Side-chain swaps in a nanobody against a bacterial SCP orthologue domain

The target was the SCP orthologue domain-containing protein from Bifidobacterium: MASILSKDLPEGESALARWRDAATAGDDVDALPRRTWAMATRYALYLMERRAPGEGVEVRVAPWGAIKILEGPASDPHNLTPPDVIELEPDVWLRLVCGITTWDEERDAGHISAVGERDDLSDLLPLV

The starting nanobody, numbered sequentially along its chain, was: EVQLVESGGGLVQAGGSLRLSCVASGISDDDFYMAWYRQPPGNERDWVATIAYDTPFYADSVKGRFTVSRDNAKNTLYLQMNSLEPEDTATYYCWDEDNDIWGQGTLVTVSS

Here is the predicted structure of the unmutated complex.
């Protein structure tokens, strides 16, 4: 289940476009409304979920949303094969999604928290 | 006029449990993006947990101890807090993102 409702997809698309336009224009993205950050983040997560559907890797962008992507190992109720986890701050996530920075740049800056073998999403980015 | 009323706060010993409630009134449709925040004494408001649709997310400091849930029939958001620690002492706020409305908060005090 994606972190964004189907009825909100148009708002999400608009929010991501607004965030991208501000970031590429050199405007202060921190001045954007909290709702714009939330919906941009969720819409971008939706795009990635559609691009790489699966249950193998959790991508978490707190506090706005999380998805699971890529094929994963068979799960066991007792957690014998826990999923891999990638955690990003919203600004890091949106920069990557919009192609403002690359995966390697953010990883080298220490901005990517990843646990597990599937810890590199560079082939899936940018999304817009 | 959407209004949020939090309840369930109080004084509790470390290791104890509390369940907070946030009743949303004045809405005609369900709000799907709701969250709990908390403000420790003398500190800024920190995010605790969010429920988006039926998917919960948690701050690292509360994972495994807190559970956010909702009862759509009652328009109520819950925060079950287990294994409470003195660091959980704060005023807890409910936030309805769709309407950008905050409750007035409910105080939780955890004594050692």
């Amino acid at each position: 289940m994606a972190s964004i409702l189907s009825k909100d997809l148009p708002e999400g698309e608009s929010a991501l476009a607004r965030w991208r336009d501000a970031a590429t224009a050199g405007d202060d993205v921190d001045a954007l409304p909290r709702r714009t950050w939330a919906m941009a983040t969720r819409y971008a997560l939706y795009l990635m979920e559609r691009r790489a559907p699966g249950e193998g890797v959790e991508v978490r962008v707190a506090p706005w949303g999380a998805i699971k992507i890529l094929e994963g190992p068979a799960s066991d109720p007792h957690n014998l094969t826990p999923p891999d986890v990638i955690e990003l701050e919203p600004d890091v996530w949106l920069r990557l999604v919009c192609g403002i920075t690359t995966w390697d740049e953010e990883r080298d800056a220490g901005h990517i928290s990843a646990v597990g073998e599937r810890d590199d999403l560079s082939d899936l980015l940018p999304l817009v | 006029e959407v209004q949020l009323v939090e309840s369930g706060g109080g004084l509790v010993q470390a290791g104890g449990s509390l369940r907070l409630s946030c009743v949303a009134s004045g809405i005609s449709d369900d709000d799907f993006y709701m969250a709990w925040y908390r403000q420790p004494p003398g500190n800024e408001r920190d995010w605790v947990a969010t429920i988006a649709y039926d998917t919960p997310f948690y701050a690292d400091s509360v994972k495994g101890r807190f559970t956010v849930s909702r009862d759509n029939a009652k328009n109520t958001l819950y925060l079950q807090m287990n294994s409470l620690e003195p660091e959980d002492t704060a005023t807890y706020y409910c936030w309805d993102e769709d309407n950008d409305i905050w409750g007035q908060g409910t105080l939780v005090t955890v004594s050692s």

All structures and outcomes described here were predicted by computation, and none was measured experimentally.

The first mutant combined F32I in the binder's CDR1 with A52D in CDR2. F32 had rested on target L5, while A52 had no steady contact. With these swaps, the target was predicted to find the nanobody a looser partner. No reliable pose emerged to explain why, and the starting design was kept.

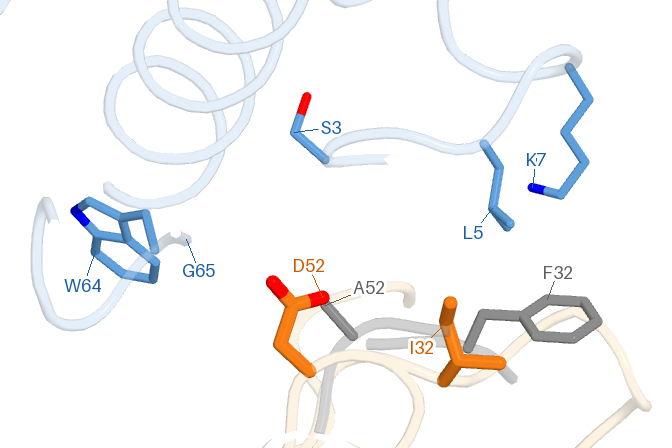
A52D and F32I near target S3, L5, K7 and W64, with old side chains gray, new ones orange and target residues blue. These views use one predicted model apiece and draw its polar contacts as dashes; only those that persist from model to model count as bonds in the text.

Next came Y33D and T50P. Binder Y33 had packed against target L5 and R42 and hydrogen-bonded to D8 and the L5 backbone, while T50 bonded to the backbone of target P63. The pair weakened the predicted interaction. The complex could not be placed with confidence; plausibly, aspartate was too short to replace the ring, or proline removed a useful hydroxyl.

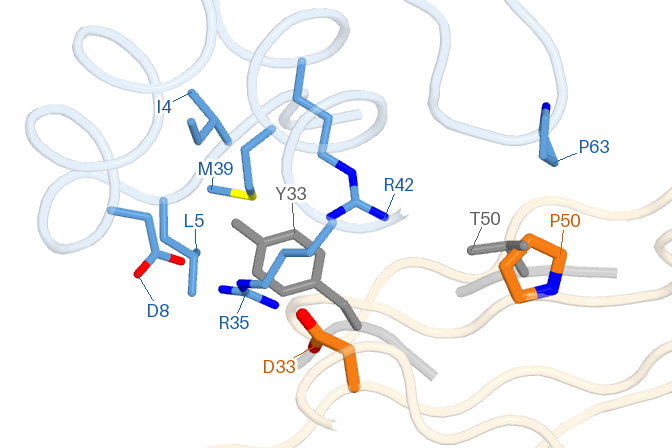
Y33D and T50P with target L5, D8, R42 and P63.

F32I and A52D then returned alongside E97M in CDR3, where the glutamate had formed salt bridges with target R35 and R42. This set outperformed the starting design in prediction and became the best design so far. In a shifted pose, I32 still met target L5, D52 grazed A2 and S3, and M97 packed on P63 and W64 while its backbone bonded to R34. Binder Y37 lost target R34, but W47, F57 and D60 gained target R60. Only E97M separated this mutant from the first, suggesting that a flexible nonpolar side chain suited the proline and tryptophan, while binder D98 paired with both arginines.

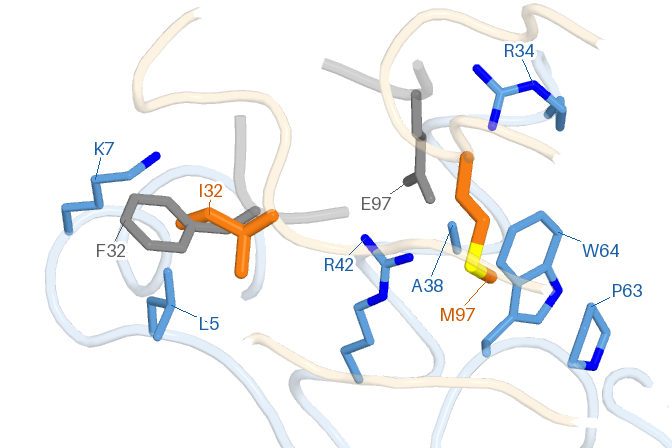
E97M and F32I with target L5, R34, P63 and W64.

The following mutant carried F57L, D98Q and D100Q. Binder F57 had covered target R60, P63, G65 and A66; D98 had made salt bridges with R35 and R42, and D100 with R34. Binding was expected to decrease relative to the best design so far. No dependable pose was found. Neutralizing two partners of the arginines was a likely cost, although the lost ring could also have mattered.

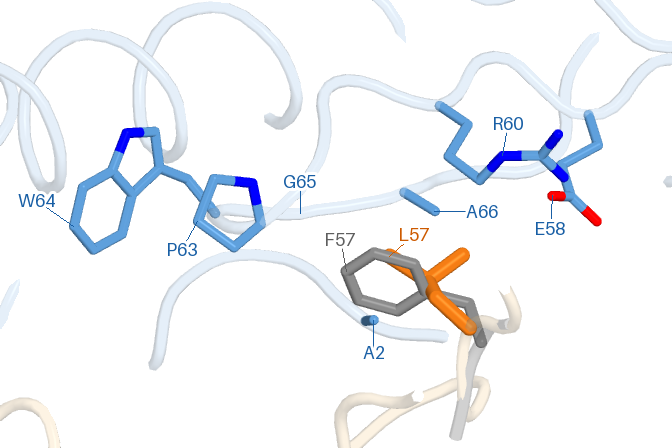
F57L overlaid on the earlier pose, with target R60, P63, G65 and A66.

D54E and P56I altered two CDR2 residues without steady target contacts. The modelled result was a tighter partner for the target, and both swaps were carried forward. E54 packed on target M1, perhaps through its extra reach, while I56 made no lasting contact. Binder T55 lost M1, and Y33 lost its bond to the L5 backbone, so the contacts explained the gain only partly.

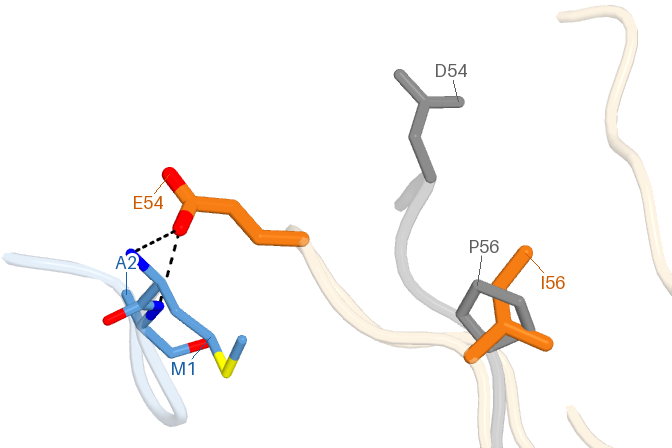
D54E and P56I with target M1 and A2, the old binder overlaid on the new pose.

Y33A, Y53G and M97L replaced binder residues that touched target R42, L5 and the P63–W64 patch, respectively. Together they greatly weakened the predicted interaction. No credible pose remained. Removing two aromatic rings and introducing a branched side chain may have disrupted packing, but the effects could not be separated.

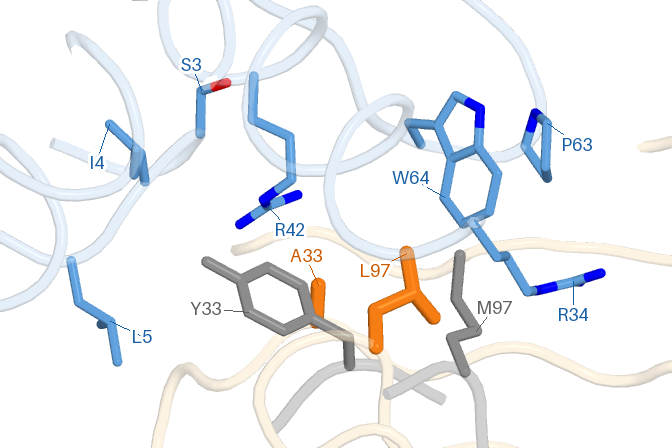
M97L and Y33A with target L5, R42, P63 and W64.

Another mutant paired T55S with D98Y. Binder T55 had brushed target M1, A2 and A66, and D98 had engaged R34, R35 and R42. Its computed binding fell far short of the best design so far. The pose was uncertain, but replacing a carboxylate between arginines with a bulky neutral ring seemed the likelier cause.

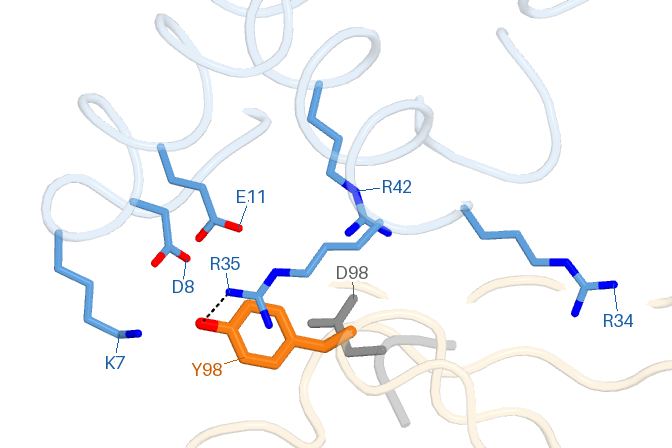
D98Y with target R34, R35 and R42.

F57Y, D98A and D100Y changed the binder's ring over target R60, G65 and A66, and its aspartates beside R34, R35 and R42. Binding was expected to drop sharply. No trustworthy arrangement appeared; once again, negative charge had been stripped from a loop facing a basic surface, which probably contributed.

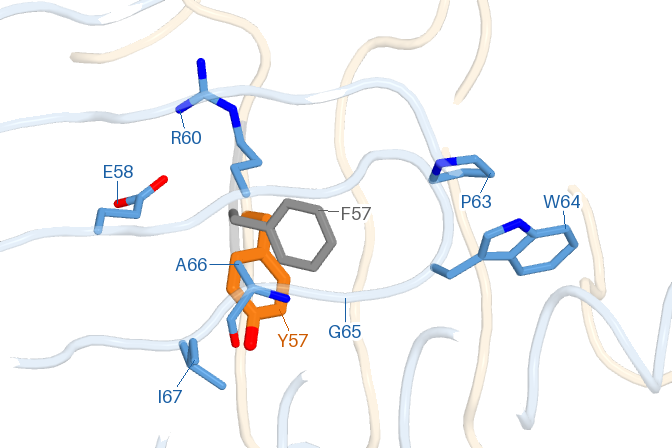
F57Y overlaid on the earlier pose, with target R60, G65 and A66.

T50L, E54P and D100S were then combined. The old binder residues had contacted the target's P63 backbone, M1 and R34, respectively. The target was predicted to find this mutant a much looser partner. With no convincing pose, the cause stayed open, although leucine could not have supplied the threonine's side-chain hydrogen bond.

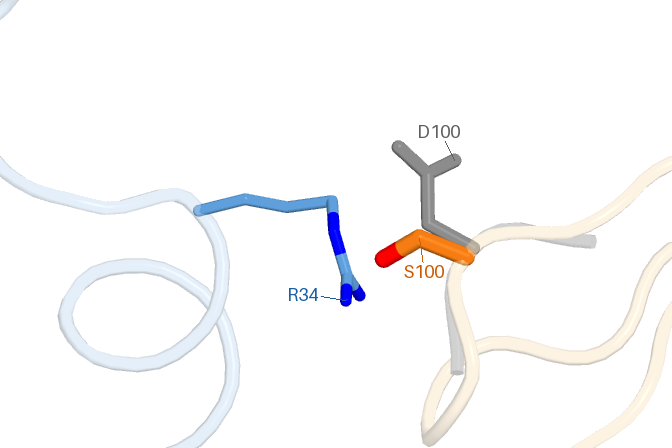
D100S overlaid on the earlier pose, with target R34.

Y33F alone removed the hydroxyl from a binder ring that then packed on target R42. It markedly weakened the modelled interaction. The nanobody adopted a different pose, with F33 against target W64. The hydroxyl apparently helped to select the orientation, though it had shown no hydrogen bond in the parent design.

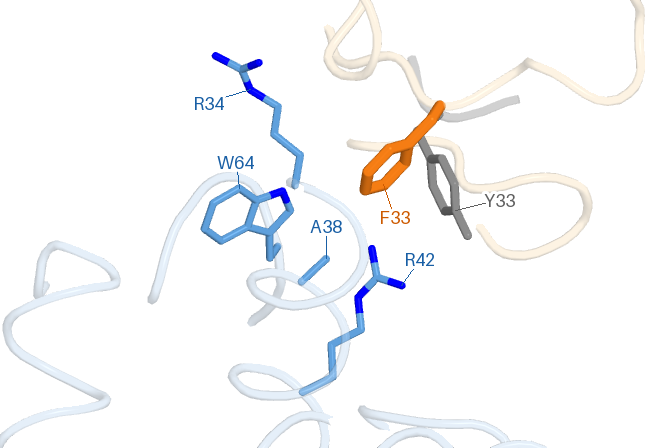
Y33F with target R42 and W64, the old binder overlaid on the new pose.

Y33F was also tested with F57Y and N99Y. Binder Y33 had met target R42, F57 had covered R60, G65 and A66, and N99 had grazed R34. The set was predicted to perform far below the best design so far and yielded no reliable pose. Y33F might have sufficed for this, so little could be concluded about its companions.

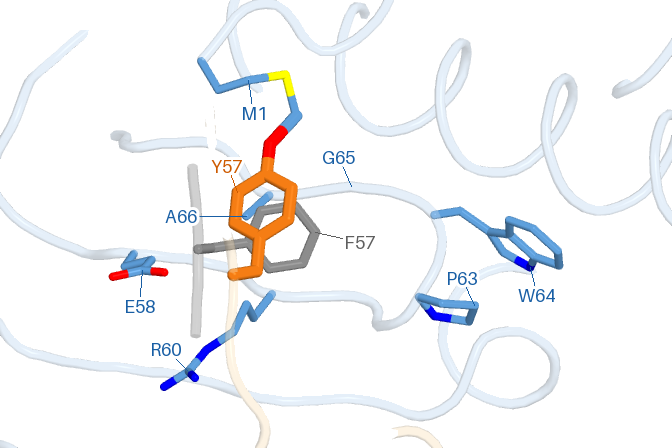
F57Y with target R60, P63, G65 and A66.

D30L, T50G and Y53W affected the binder's light contact with target K7, its hydrogen bond to the P63 backbone and its packing on L5. Expected binding decreased steeply, and the complex had no well-defined pose. The missing threonine hydroxyl or crowding by tryptophan could have been responsible.

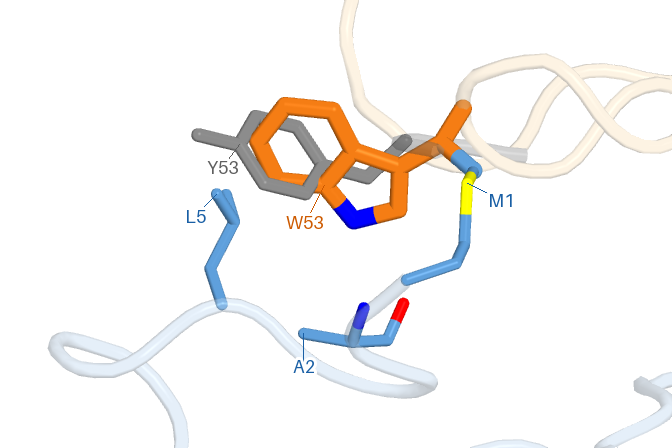
Y53W with target M1, A2 and L5.

Y53V, F57W and W95Y changed three binder aromatics, which had lain against target L5, the R60 and G65–A66 surface, and P63–W64, respectively. The prediction was a much looser partner for the target. No pose was dependable, and resizing three packing residues at once may have spoiled the fit.

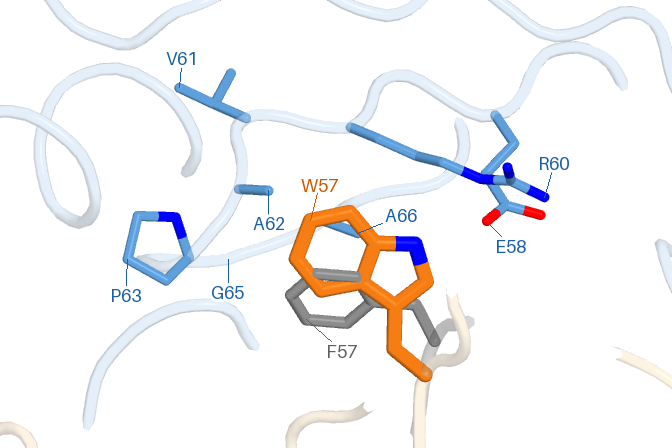
F57W with target R60, P63, G65 and A66.

D29L replaced a CDR1 aspartate that had no steady target contact. The swap strengthened the predicted interaction and was retained. L29 made no steady contact either, but binder Y33 regained its packing on target L5 and its hydrogen bonds to D8 and the L5 backbone, while I32 lost L5. The effect seemed indirect, perhaps through loop shape or reduced charge in an acidic stretch.

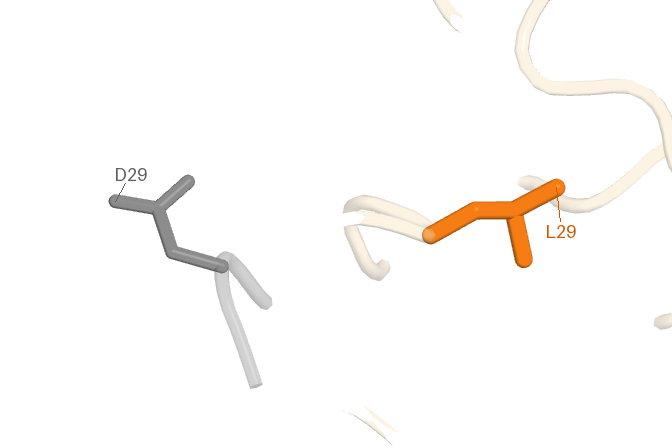
D29L, the old binder overlaid on the new pose, with no target residue close enough to draw.

D31E and Y33I followed. Binder D31 had packed on target K7, while Y33 touched L5, D8 and R42. Computed binding lagged far behind the best design so far. In a different pose, E31 had no steady partner and I33 lay on target W64, as F33 had earlier. This resemblance suggested that losing the tyrosine drove the rearrangement.

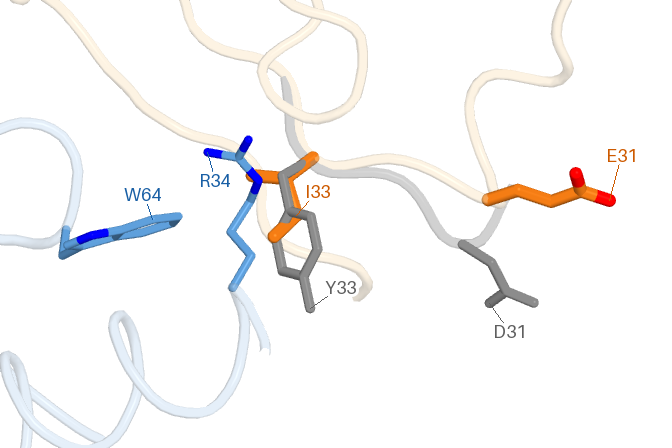
Y33I and D31E with target R34 and W64, the old binder overlaid on the new pose.

D52H and Y53G altered adjacent CDR2 residues, of which D52 had grazed target A2 and S3 and Y53 had packed on L5. Binding was expected to increase, and this became the best design so far. H52 hydrogen-bonded to the target's A2 backbone and packed on S3, G53 only brushed L5, and binder T55 regained M1. Histidine may have fitted the target's N-terminus better, with glycine providing room, though neither was tested alone. The earlier mutant containing Y53G had therefore not shown that this ring was required.

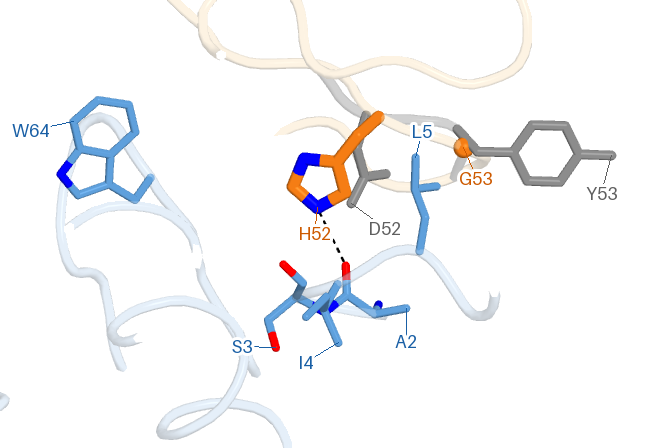
D52H and Y53G with target A2, S3 and L5.

Y33Q was paired with I56K. Binder Y33 now contacted target L5, D8, M39 and R42, whereas I56 just reached M1. The target was predicted to find this a far looser partner. No confident placement resulted; glutamine could form hydrogen bonds but presumably lacked the ring's reach and packing surface.

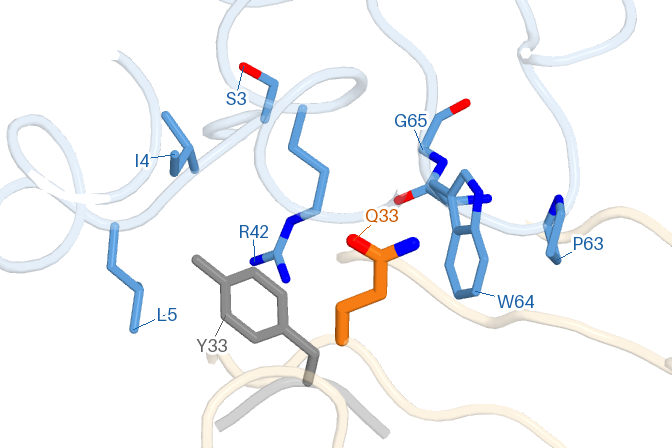
Y33Q with target S3, L5 and R42.

Y33F was revisited alone, now that the tyrosine hydrogen-bonded to target D8 and the L5 backbone. It again greatly weakened the predicted interaction. The pose shifted, and F33 packed on target S3 and R42 without either bond. Binder F57 gained target A62, but D31, W47 and H52 each lost packing contacts. The ring alone seemed insufficient to hold the interface in register.

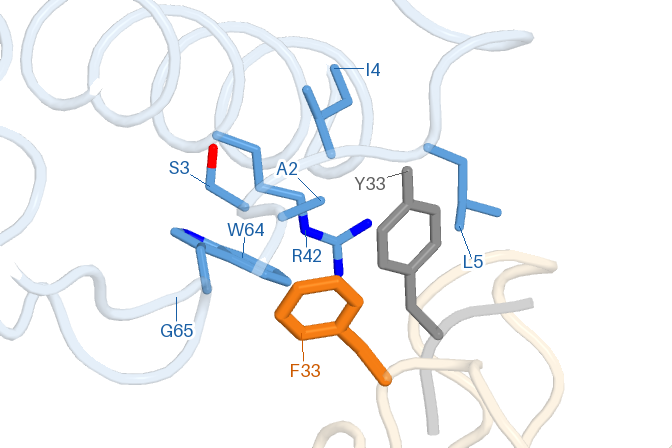
Y33F with target S3, L5 and R42.

W95Y and D100M changed two CDR3 residues. W95 had packed on target R34 and W64, and D100 had formed a salt bridge with R34. The pair fell well below the best design so far in predicted binding. In a shifted pose, Y95 hydrogen-bonded to target R34 and M100 packed on R34, R35 and W64, while binder Y33 left L5 for S3 and W64. The new contacts apparently did not offset the lost salt bridge and displaced tyrosine.

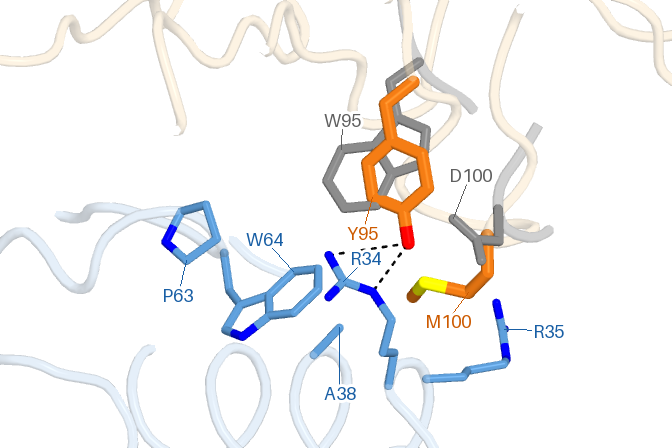
D100M and W95Y with target R34, R35 and W64.

The best design overall carried D29L, F32I, A52H, Y53G, D54E, P56I and E97M relative to the start. Its predicted binding was far better, and its interface was modelled with confidence.

Its sequence was: EVQLVESGGGLVQAGGSLRLSCVASGISLDDIYMAWYRQPPGNERDWVATIHGETIFYADSVKGRFTVSRDNAKNTLYLQMNSLEPEDTATYYCWDMDNDIWGQGTLVTVSS

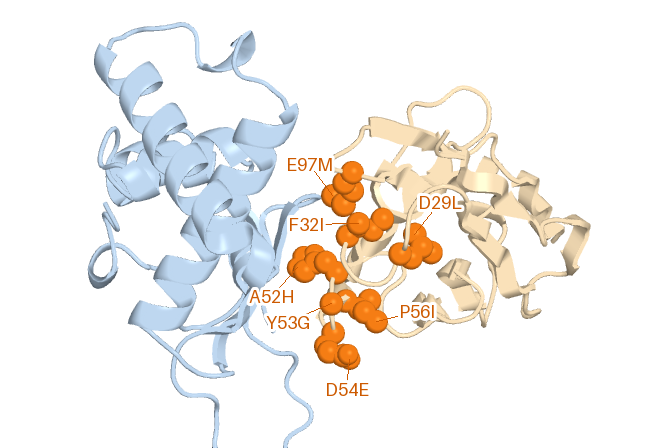
The final complex, with the target pale blue, the binder pale orange and side chains differing from the start shown as orange spheres.

The predictions most clearly favored tyrosine at binder position 33, with its ring against target L5, M39 and R42 and hydrogen bonds to D8 and the L5 backbone. Even phenylalanine fared poorly there. They also favored methionine at 97 against target P63 and W64, flanked by W95 and by acidic D98 and D100 facing target R34, R35 and R42. Binder W47 and F57 covered the target surface around R60 and P63, and T50 supplied a hydroxyl to the P63 backbone. At the target's N-terminus, histidine at 52 with glycine at 53 was preferred, and leucine at 29 helped without a steady contact of its own. The changes to avoid were any replacement of Y33 and, on the less direct evidence of combined swaps, neutralizing D98 or D100, removing the T50 hydroxyl, or altering the rings at 57 and 95.